# Mutations in an antibody Fv designed against FliT

The target was the flagellar protein FliT from *Stenotrophomonas*.

Target sequence: MDYEKLRDHFDVLAQQVVHDATSLGEHERKQKLLEMHQLVDRIVEVVPDHDDQASILCRLEDLVYRANSAINAAEQLENLRKKSALAYGWSLYAD

Starting Fv, with heavy chain (HC) and light chain (LC) each numbered sequentially: VH: QITLKESGPTLVKPTQTLTLTCTFSGFSLDEFLITLSWIRQPPGKALEWLASIYLSYPDAYNPSLKSRLTVTKDTSKNQVVLTMTNMDPVDTATYYCARKQSGAFAYWGQGTLVTVSS VL: DIQMTQSPSSLSTSVGDRVTITCRASQDIGSYLAWYQQKPGKAPKLLIYDASNLASGVASRFSGSGSGTDFTFTISSLQPEDVATYFCQQGSDARITFGQGTKLEIK

The two are predicted to dock like this:
């Protein structure tokens, strides 16, 4: 499998996670992130020169970090929604 | 809590080999794409990148220093070791261990000053 | 190597003033630029990453802008605790390079 095909697949996944993390379920976020990790290994395997590998890894690392940041932000938002729901539900039972 | 700390000798004679250890906590090198770097700063001068270390991928070295640098890793001790051969007075600097995050270094050790002098 | 040229090399200004420091890369680095604050005897502290993103816990008076080769770092209202040296750093390549720094003082 060639570099361009693997890289295009990685970039599509990264864009999906970065832009759509809040609309993805927890399982889907984890699954897409794992697939990104597997693609990094496959991309590095098809790049024979170590200096080229280092340059590519720098970019892939940044995209994985951005994906993780989007996932963490989505989880933080979900936790805030849970706290608001508990506070609202608690006040409904108070006389 | 992520922490890093550099340890090693503070005085080295010219031609000797410098060995510095970075001990870190709050993460593991076997976490995906974790990158540690060695960076030095001569007194009053700009920072100079020395090496970047991955667990599962080839390490990167500053080309102007590559023949003098070696990194080794001990994931069980959460340590990375820098070895720099043939030290010279121009290598006098504060040496830092840092963790890269989104193309930048978000976590730094306090640094260790290494003086190379007769 | 990608060379980073900062301007000015030193700056002396008053509390409350707007501070602007520029950084120029010798080639296009996209938005892969970071800004650091360093006080004497201390490690650098990350302020800005990806050209314009504020690092966690960093005051909102710090900001960054630019892309490609020309970047700007701004302190909107200088505070006494901002006396330090400021460095830019490119991360677009595995071969990381830093600017020479700008020493900021208060009159």
């Amino acid at each position: 499998m060639d570099y361009e095909k693997l890289r295009d697949h990685f970039d599509v996944l990264a864009q999906q996670v970065v832009h759509d993390a809040t609309s993805l379920g927890e399982h889907e976020r984890k699954q897409k992130l794992l697939e990104m990790h597997q693609l990094v290994d496959r991309i590095v395997e098809v790049v024979p020169d170590h200096d080229d590998q280092a340059s590519i890894l720098c970019r892939l690392e940044d995209l994985v970090y951005r994906a993780n940041s989007a996932i963490n932000a989505a989880e933080q938002l979900e936790n805030l929604r849970k706290k608001s729901a508990l506070a609202y539900g608690w006040s409904l039972y108070a006389d | 809590q992520i922490t890093l700390k550099e340890s090693g000798p503070t005085l080295v004679k010219p031609t000797q080999t410098l060995t510095l250890t970075c001990t870190f906590s709050g993460f593991s090198l076997d976490e995906f794409l974790i990158t540690l770097s060695w960076i030095r700063q001569p007194p009053g001068k700009a920072l100079e990148w020395l090496a970047s270390i991955y667990l599962s991928y080839p390490d990167a070295y500053n080309p102007s220093l590559k023949s003098r640098l070696t990194v080794t890793k001990d994931t069980s001790k959460n340590q990375v070791v820098l070895t720099m051969t043939n030290m010279d007075p121009v290598d006098t600097a504060t040496y830092y261990c840092a963790r890269k995050q989104s193309g930048a270094f978000a976590y730094w050790g306090q640094g260790t000053l290494v003086t190379v002098s007769s | 190597d990608i060379q980073m040229t900062q301007s000015p090399s030193s700056l002396s200004t008053s509390v409350g003033d707007r501070v602007t420091i520029t950084c120029r890369a010798s080639q296009d680095i996209g938005s892969y630029l970071a800004w650091y604050q360093q006080k004497p005897g201390k490690a650098p502290k990350l302020l800005i990453y990806d050209a314009s993103n504020l690092a966690s816990g960093v005051a909102s008076r710090f900001s960054g802008s630019g892309s490609g080769t020309d970047f700007t770092f701004t302190i909107s209202s200088l505070q006494p605790e901002d006396v330090a040296t400021y460095f830019c750093q490119q991360g677009s390549d595995a071969r990381i390079t830093f600017g020479q720094g700008t020493k900021l003082e208060i009159k």

All structures and binding changes were computed predictions, not measurements.

## HC P58V and HC S102R

The mutant combining HC P58V and HC S102R was predicted to bind worse than the starting design, the initial reference. HC P58 in CDR-H2 had rested against target H50, while HC S102 in CDR-H3 had hydrogen-bonded to target D62 and touched Y65. The mutant could not be placed reliably, so its contacts offered no explanation.

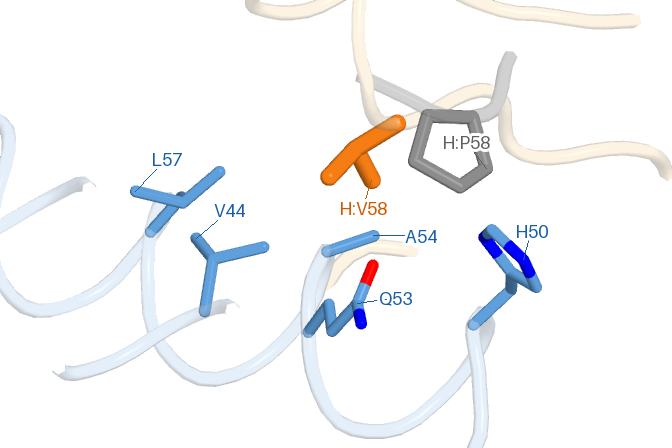
HC P58V near target V44, H50, Q53, A54 and L57, with the old side chain gray, the new one orange and target residues blue. In every panel, a dashed line is a polar contact in that particular model; the description keeps to bonds found in a majority of the models.

## HC P58V

On its own, HC P58V was predicted to bind better, and this mutant became the reference. Valine kept the contact with target H50 and added Q53 and A54, suggesting that its branched side chain fitted this helical surface better than proline. Elsewhere, HC K66 gained a salt bridge to target D51, and HC K100 lost one to target E61. The comparison implicated HC S102R in the preceding decline.

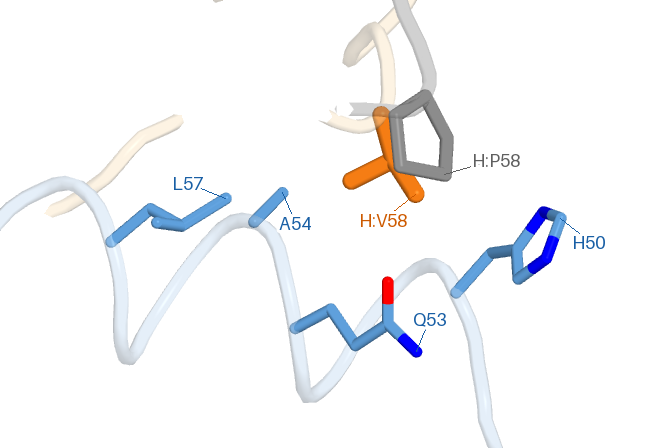
HC P58V with target H50, Q53, A54 and L57.

## HC Y57D and HC Q101D

Together, HC Y57D and HC Q101D made predicted binding far worse. HC Y57 had lain against target V40, D41, V44 and L57, hydrogen-bonding to D41, and HC Q101 had contacted target Y65. No dependable pose emerged. Replacing an aromatic ring with a carboxylate near target D41 was plausibly costly, but the two mutations were not separated.

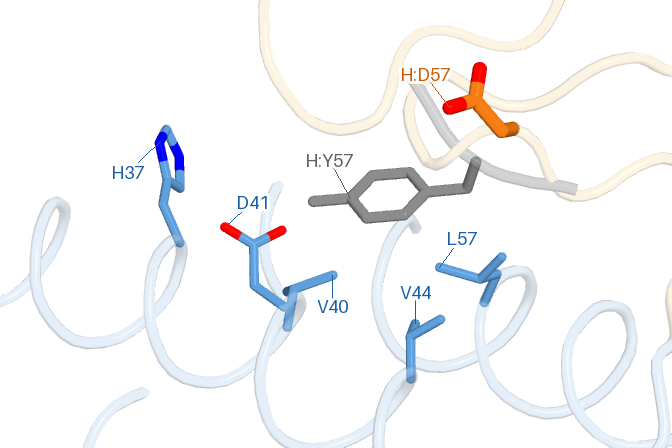
HC Y57D, overlaid on the reference pose, with target H37, V40, D41, V44 and L57.

## HC D59E and LC S92Y

With HC D59E and LC S92Y, the Fv was predicted to bind far better, and both mutations were carried into the new reference. Neither original residue had made steady contact. HC E59 now formed a backbone hydrogen bond with target H50, and LC Y92 in CDR-L3 formed one with target R59.

CDR-H1 contacts changed too. HC F32 reached target L33, and HC E31 gained a backbone hydrogen bond with target H37 while approaching the like-charged E75. HC Y57 lost its hydrogen bond to target D41. The benefit may have come from this wider rearrangement, and this mutant could not apportion the credit.

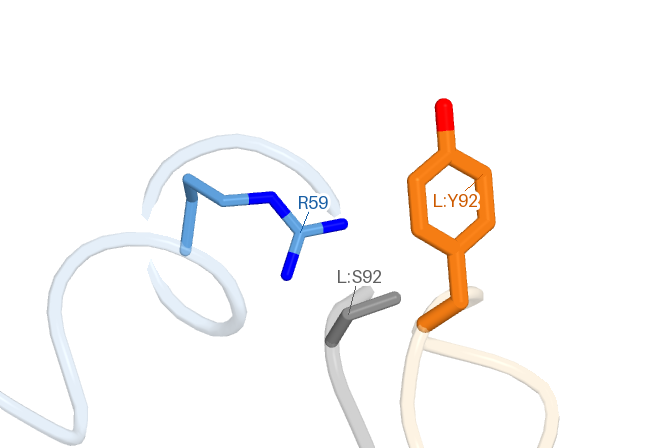
LC S92Y beside target R59.

## HC L29I and LC G91A

Predicted binding was essentially unchanged by HC L29I and LC G91A, and neither was retained. Before and after mutation, HC position 29 only grazed target H37, and LC position 91 only brushed target C58 and R59. These modest changes apparently added little useful surface.

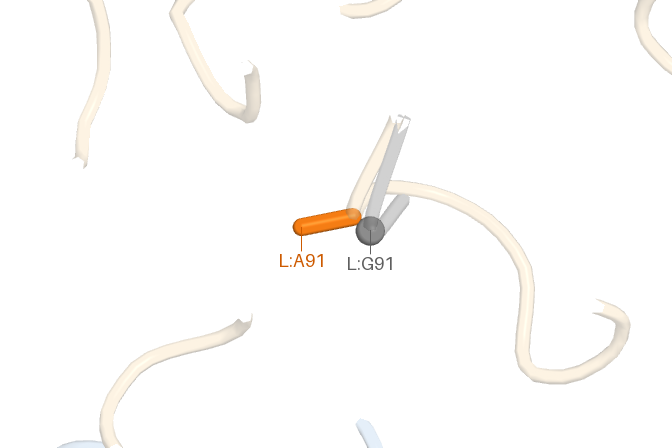
LC G91A, with no target residue close enough to draw.

## HC S102T

The HC S102T mutant was predicted to bind far worse. Serine had hydrogen-bonded to target D62, whereas threonine lost that bond and leaned against target Y65. LC Y32 picked up a hydrogen bond to target D62, but HC E31 lost its bond with target H37. Because threonine retains a hydroxyl, its extra methyl group may have disturbed the geometry that serine allowed.

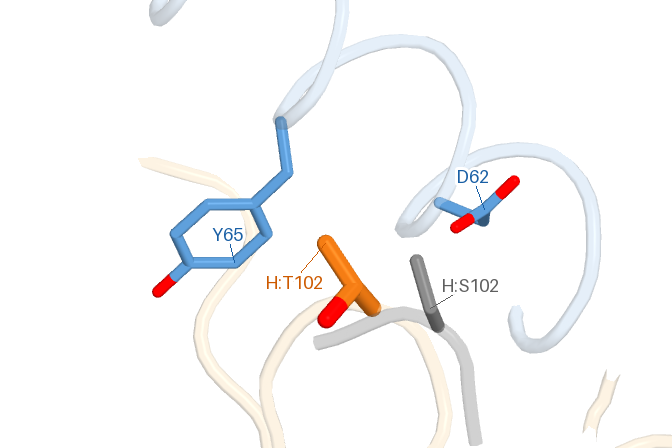
HC S102T with target D62 and Y65.

## LC G91M

LC G91M led to far worse predicted binding. The glycine had made only marginal contact with target C58 and R59, and the mutant's binding mode was uncertain. Since alanine had been tolerated alongside HC L29I, this position probably had room for a methyl group but not a long side chain.

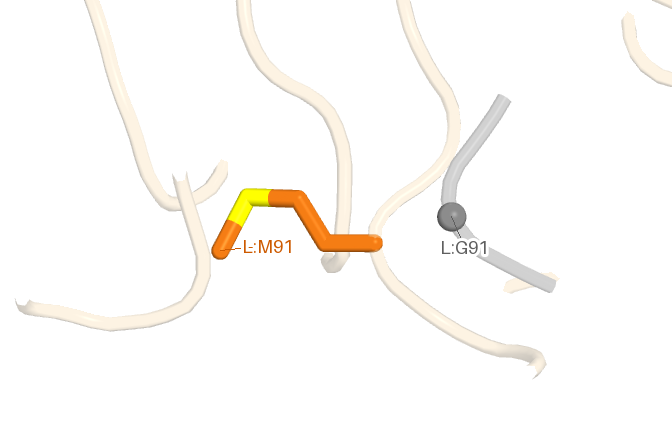
LC G91M, with no target residue within drawing distance.

## HC Y54K and HC V58I

Combining HC Y54K with HC V58I gave a mutant predicted to bind far worse. HC Y54 had covered target L57, C58 and E61, and HC V58 had nestled among target V44, Q53, A54 and L57. The new contacts could not be assigned with confidence. Loss of the aromatic face, crowding by the larger isoleucine, or both could have unsettled CDR-H2.

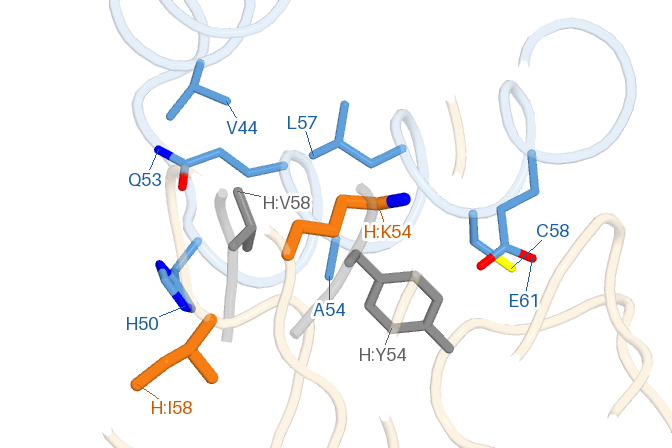
HC Y54K and HC V58I, overlaid on the reference pose, with target V44, H50, Q53, A54, L57, C58 and E61.

## HC E59K

The charge reversal HC E59K was predicted to make binding far worse. The backbone hydrogen bond with target H50 disappeared, and lysine only skimmed target A54. HC Y57 regained its bond to target D41, but HC F32 left target I71. Although lysine has the same backbone atoms, the glutamate side chain may have helped position the loop for bonding.

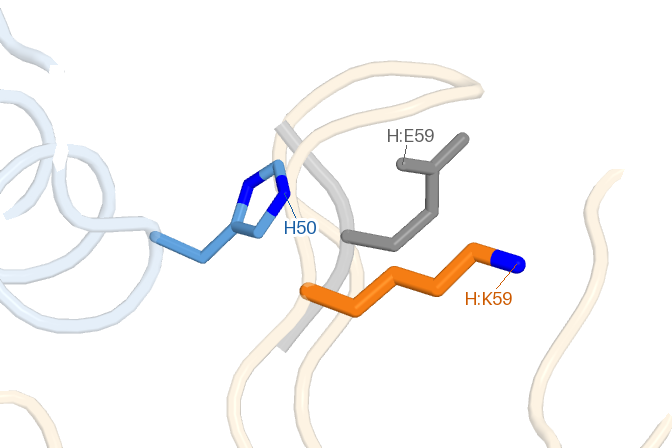
HC E59K beside target H50.

## HC L55Q and HC Y57G

The mutant carrying HC L55Q and HC Y57G was predicted to bind far worse. HC L55 had packed against target L57, L60, E61 and V64, while HC Y57 had hydrogen-bonded to target H37 and also covered V40 and D41. Neither replacement held a steady contact, and the pose shifted. A polar amide and a glycine probably removed too much nonpolar surface, although their shares were unresolved.

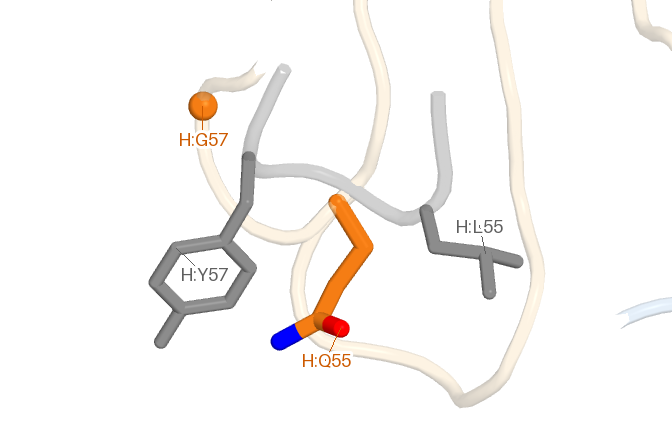
HC L55Q and HC Y57G, with the reference binder overlaid on the new pose and no target residue close enough to draw.

## HC L33F

After HC L33F, predicted binding was far worse. Leucine had sat among target F10, M36, H37, V40 and V64 and made a backbone hydrogen bond with N68. Phenylalanine kept target V40 and V64 but exchanged the other contacts for L57, L60 and E61. Neighboring HC F32 also left target L33. The rigid ring apparently did not fit the leucine's site, despite being hydrophobic.

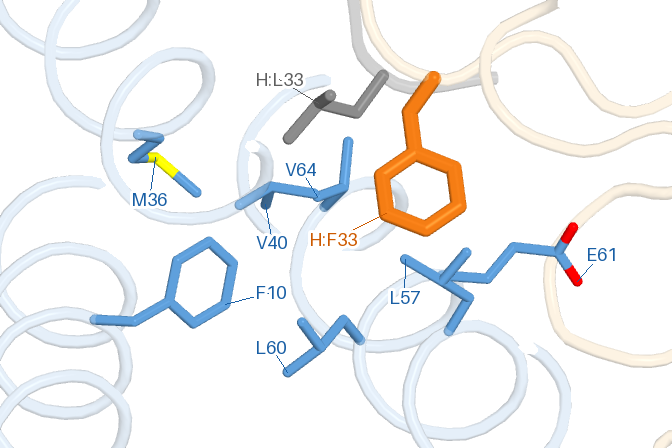
HC L33F with target F10, M36, V40, L57, L60, E61 and V64.

## HC E59G

HC E59G produced an Fv predicted to bind far worse. Like lysine, glycine lost the backbone hydrogen bond with target H50 and scarcely reached A54, and HC E31 again lost its bond with target H37. An added positive charge therefore could not explain both results. As the original aspartate had also lacked steady contact, glutamate's length and charge may both have mattered.

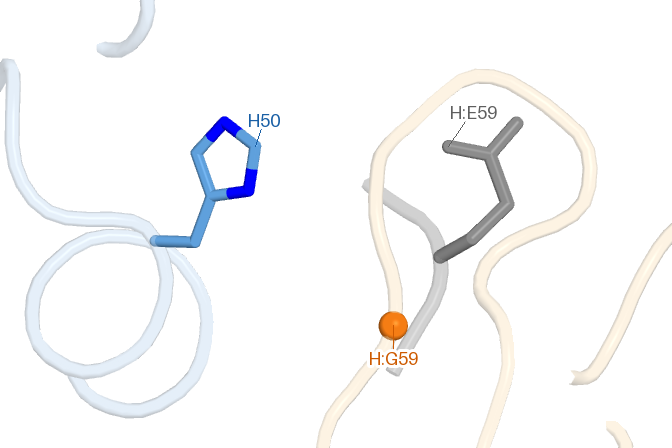
HC E59G beside target H50.

## HC Y57N and HC Q101I

Pairing HC Y57N with HC Q101I left predicted binding far worse. Asparagine maintained none of the tyrosine's contacts with target H37, V40 and D41, whereas isoleucine still met target Y65 as glutamine had. This pointed to the missing ring as the likelier cause, though neither mutation was examined alone.

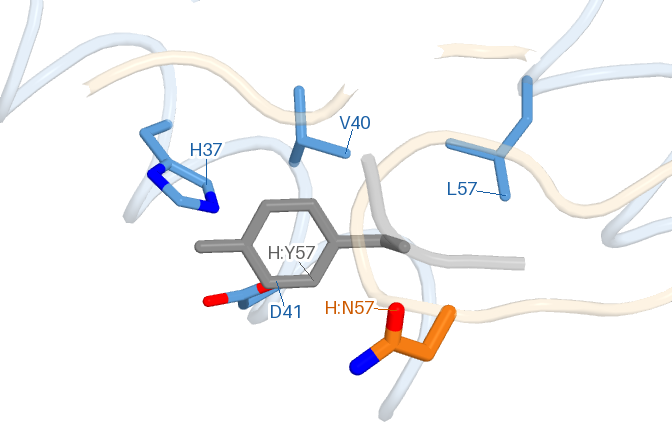
HC Y57N with target H37, V40, D41 and L57.

## HC S102M and LC A94I

The Fv bearing HC S102M and LC A94I was predicted to bind far worse. HC S102 had hydrogen-bonded to target D62, and LC A94 had fitted against target A54 and C58. Methionine lacks the hydroxyl, and isoleucine may have overfilled the alanine's space, but without a trustworthy pose both explanations remained tentative.

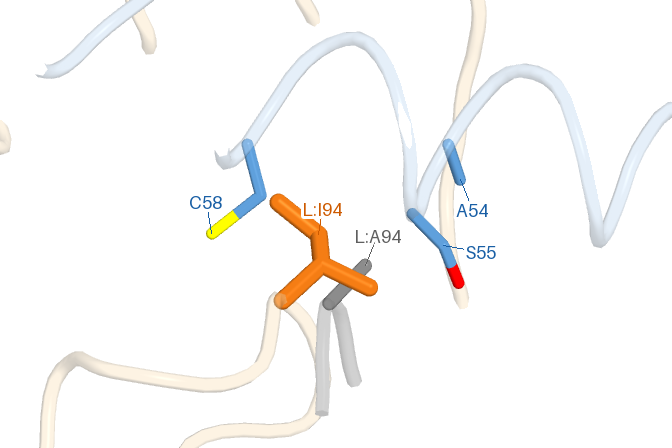
LC A94I with target A54, S55 and C58.

## HC Y54N

The single mutation HC Y54N made the modelled binding far worse. The tyrosine had contacted target L57, C58 and E61, and no well-defined complex was obtained with asparagine. Consistent with the earlier lysine-containing mutant, this suggested that the site needed a broad aromatic face more than a polar group.

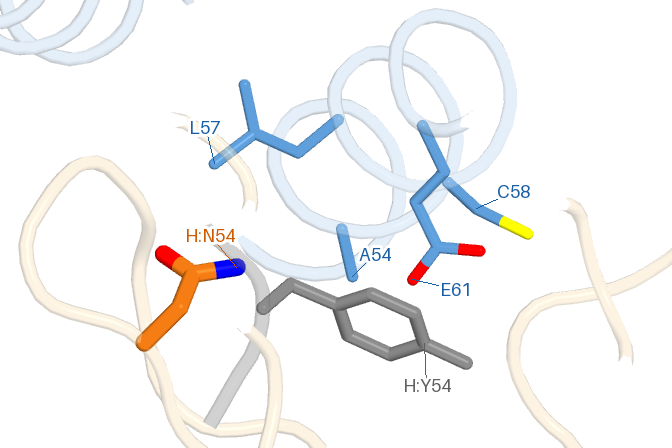
HC Y54N, overlaid on the reference pose, with target A54, L57, C58 and E61.

## HC L33Q and HC Y57D

HC L33Q and HC Y57D yielded a mutant predicted to bind far worse. Of the leucine's contacts, glutamine kept only target V64, and aspartate had no steady partner in place of target H37, V40 and D41. The pose moved, and a new salt bridge between LC D50 and target R66 did not compensate. Both mutations put polar groups where side chains had covered target V40, probably a poor match for that hydrophobic surface.

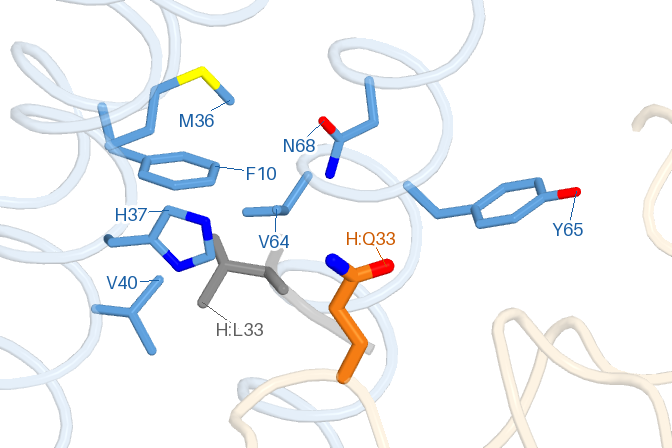
HC L33Q with target F10, M36, H37, V40, V64, Y65 and N68.

## HC T35M

With HC T35M, binding was predicted to be far worse. Threonine had both packed against and hydrogen-bonded to target E61, while methionine made no consistent contact. As in several other mutants, HC E31 lost its bond with target H37 and HC F32 left target L33. A short hydroxyl-bearing side chain appeared better suited to the carboxylate than a long nonpolar one.

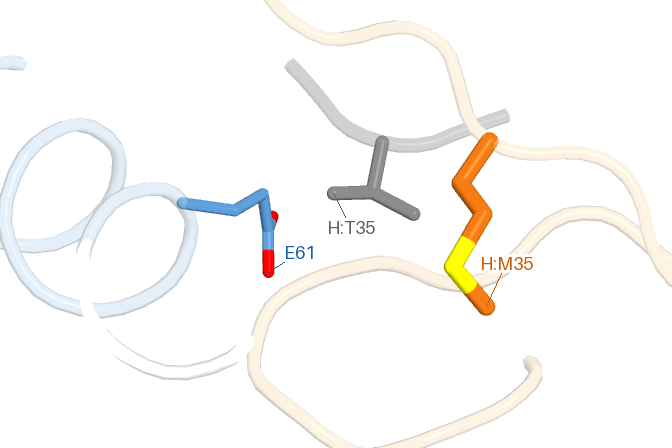
HC T35M beside target E61.

## The design with HC P58V, HC D59E and LC S92Y

The best design carried HC P58V, HC D59E and LC S92Y. It was predicted to bind far better than the starting Fv, and its interface was modelled with confidence.

Final sequence: VH: QITLKESGPTLVKPTQTLTLTCTFSGFSLDEFLITLSWIRQPPGKALEWLASIYLSYVEAYNPSLKSRLTVTKDTSKNQVVLTMTNMDPVDTATYYCARKQSGAFAYWGQGTLVTVSS VL: DIQMTQSPSSLSTSVGDRVTITCRASQDIGSYLAWYQQKPGKAPKLLIYDASNLASGVASRFSGSGSGTDFTFTISSLQPEDVATYFCQQGYDARITFGQGTKLEIK

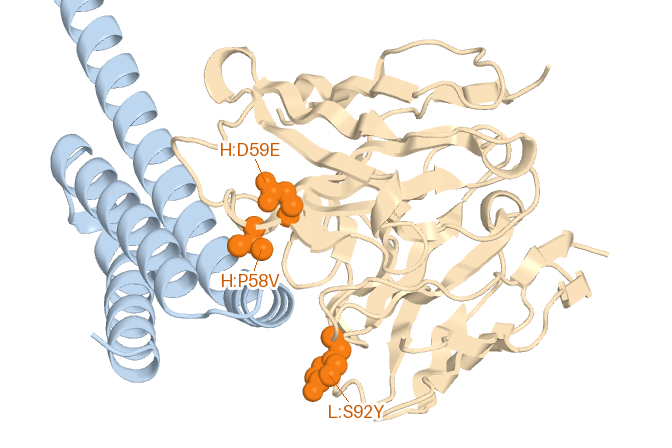
The final complex, with the target pale blue, the binder pale orange and the side chains changed by HC P58V, HC D59E and LC S92Y as orange spheres.

The predictions favored a binder that covered the FliT helices with closely fitted nonpolar side chains. This meant leucine at HC 33 against target F10, M36, V40 and V64, tyrosine at HC 54 against target L57 and C58, and valine at HC 58 near target V44 and A54. Leucine at HC 55 and tyrosine at HC 57 also appeared important, although they were changed only in double mutants. HC F32 extended this surface to target L33 and I71 but was never mutated.

At the acidic target residues, the predictions favored small hydrogen-bond donors: threonine at HC 35 for target E61, which also formed a salt bridge with HC K100 in the final model, and serine at HC 102 for target D62. Glutamate was preferred at HC 59, near target H50. Tyrosine at LC 92 accompanied it near target R59, though its own contribution was not isolated.

The predictions argued against replacing the nonpolar and aromatic contact residues with polar ones, giving up HC E59, or adding substantial bulk at LC 91. Even conservative enlargements, such as HC L33F and HC S102T, were strongly disfavored where the existing side chain already fitted.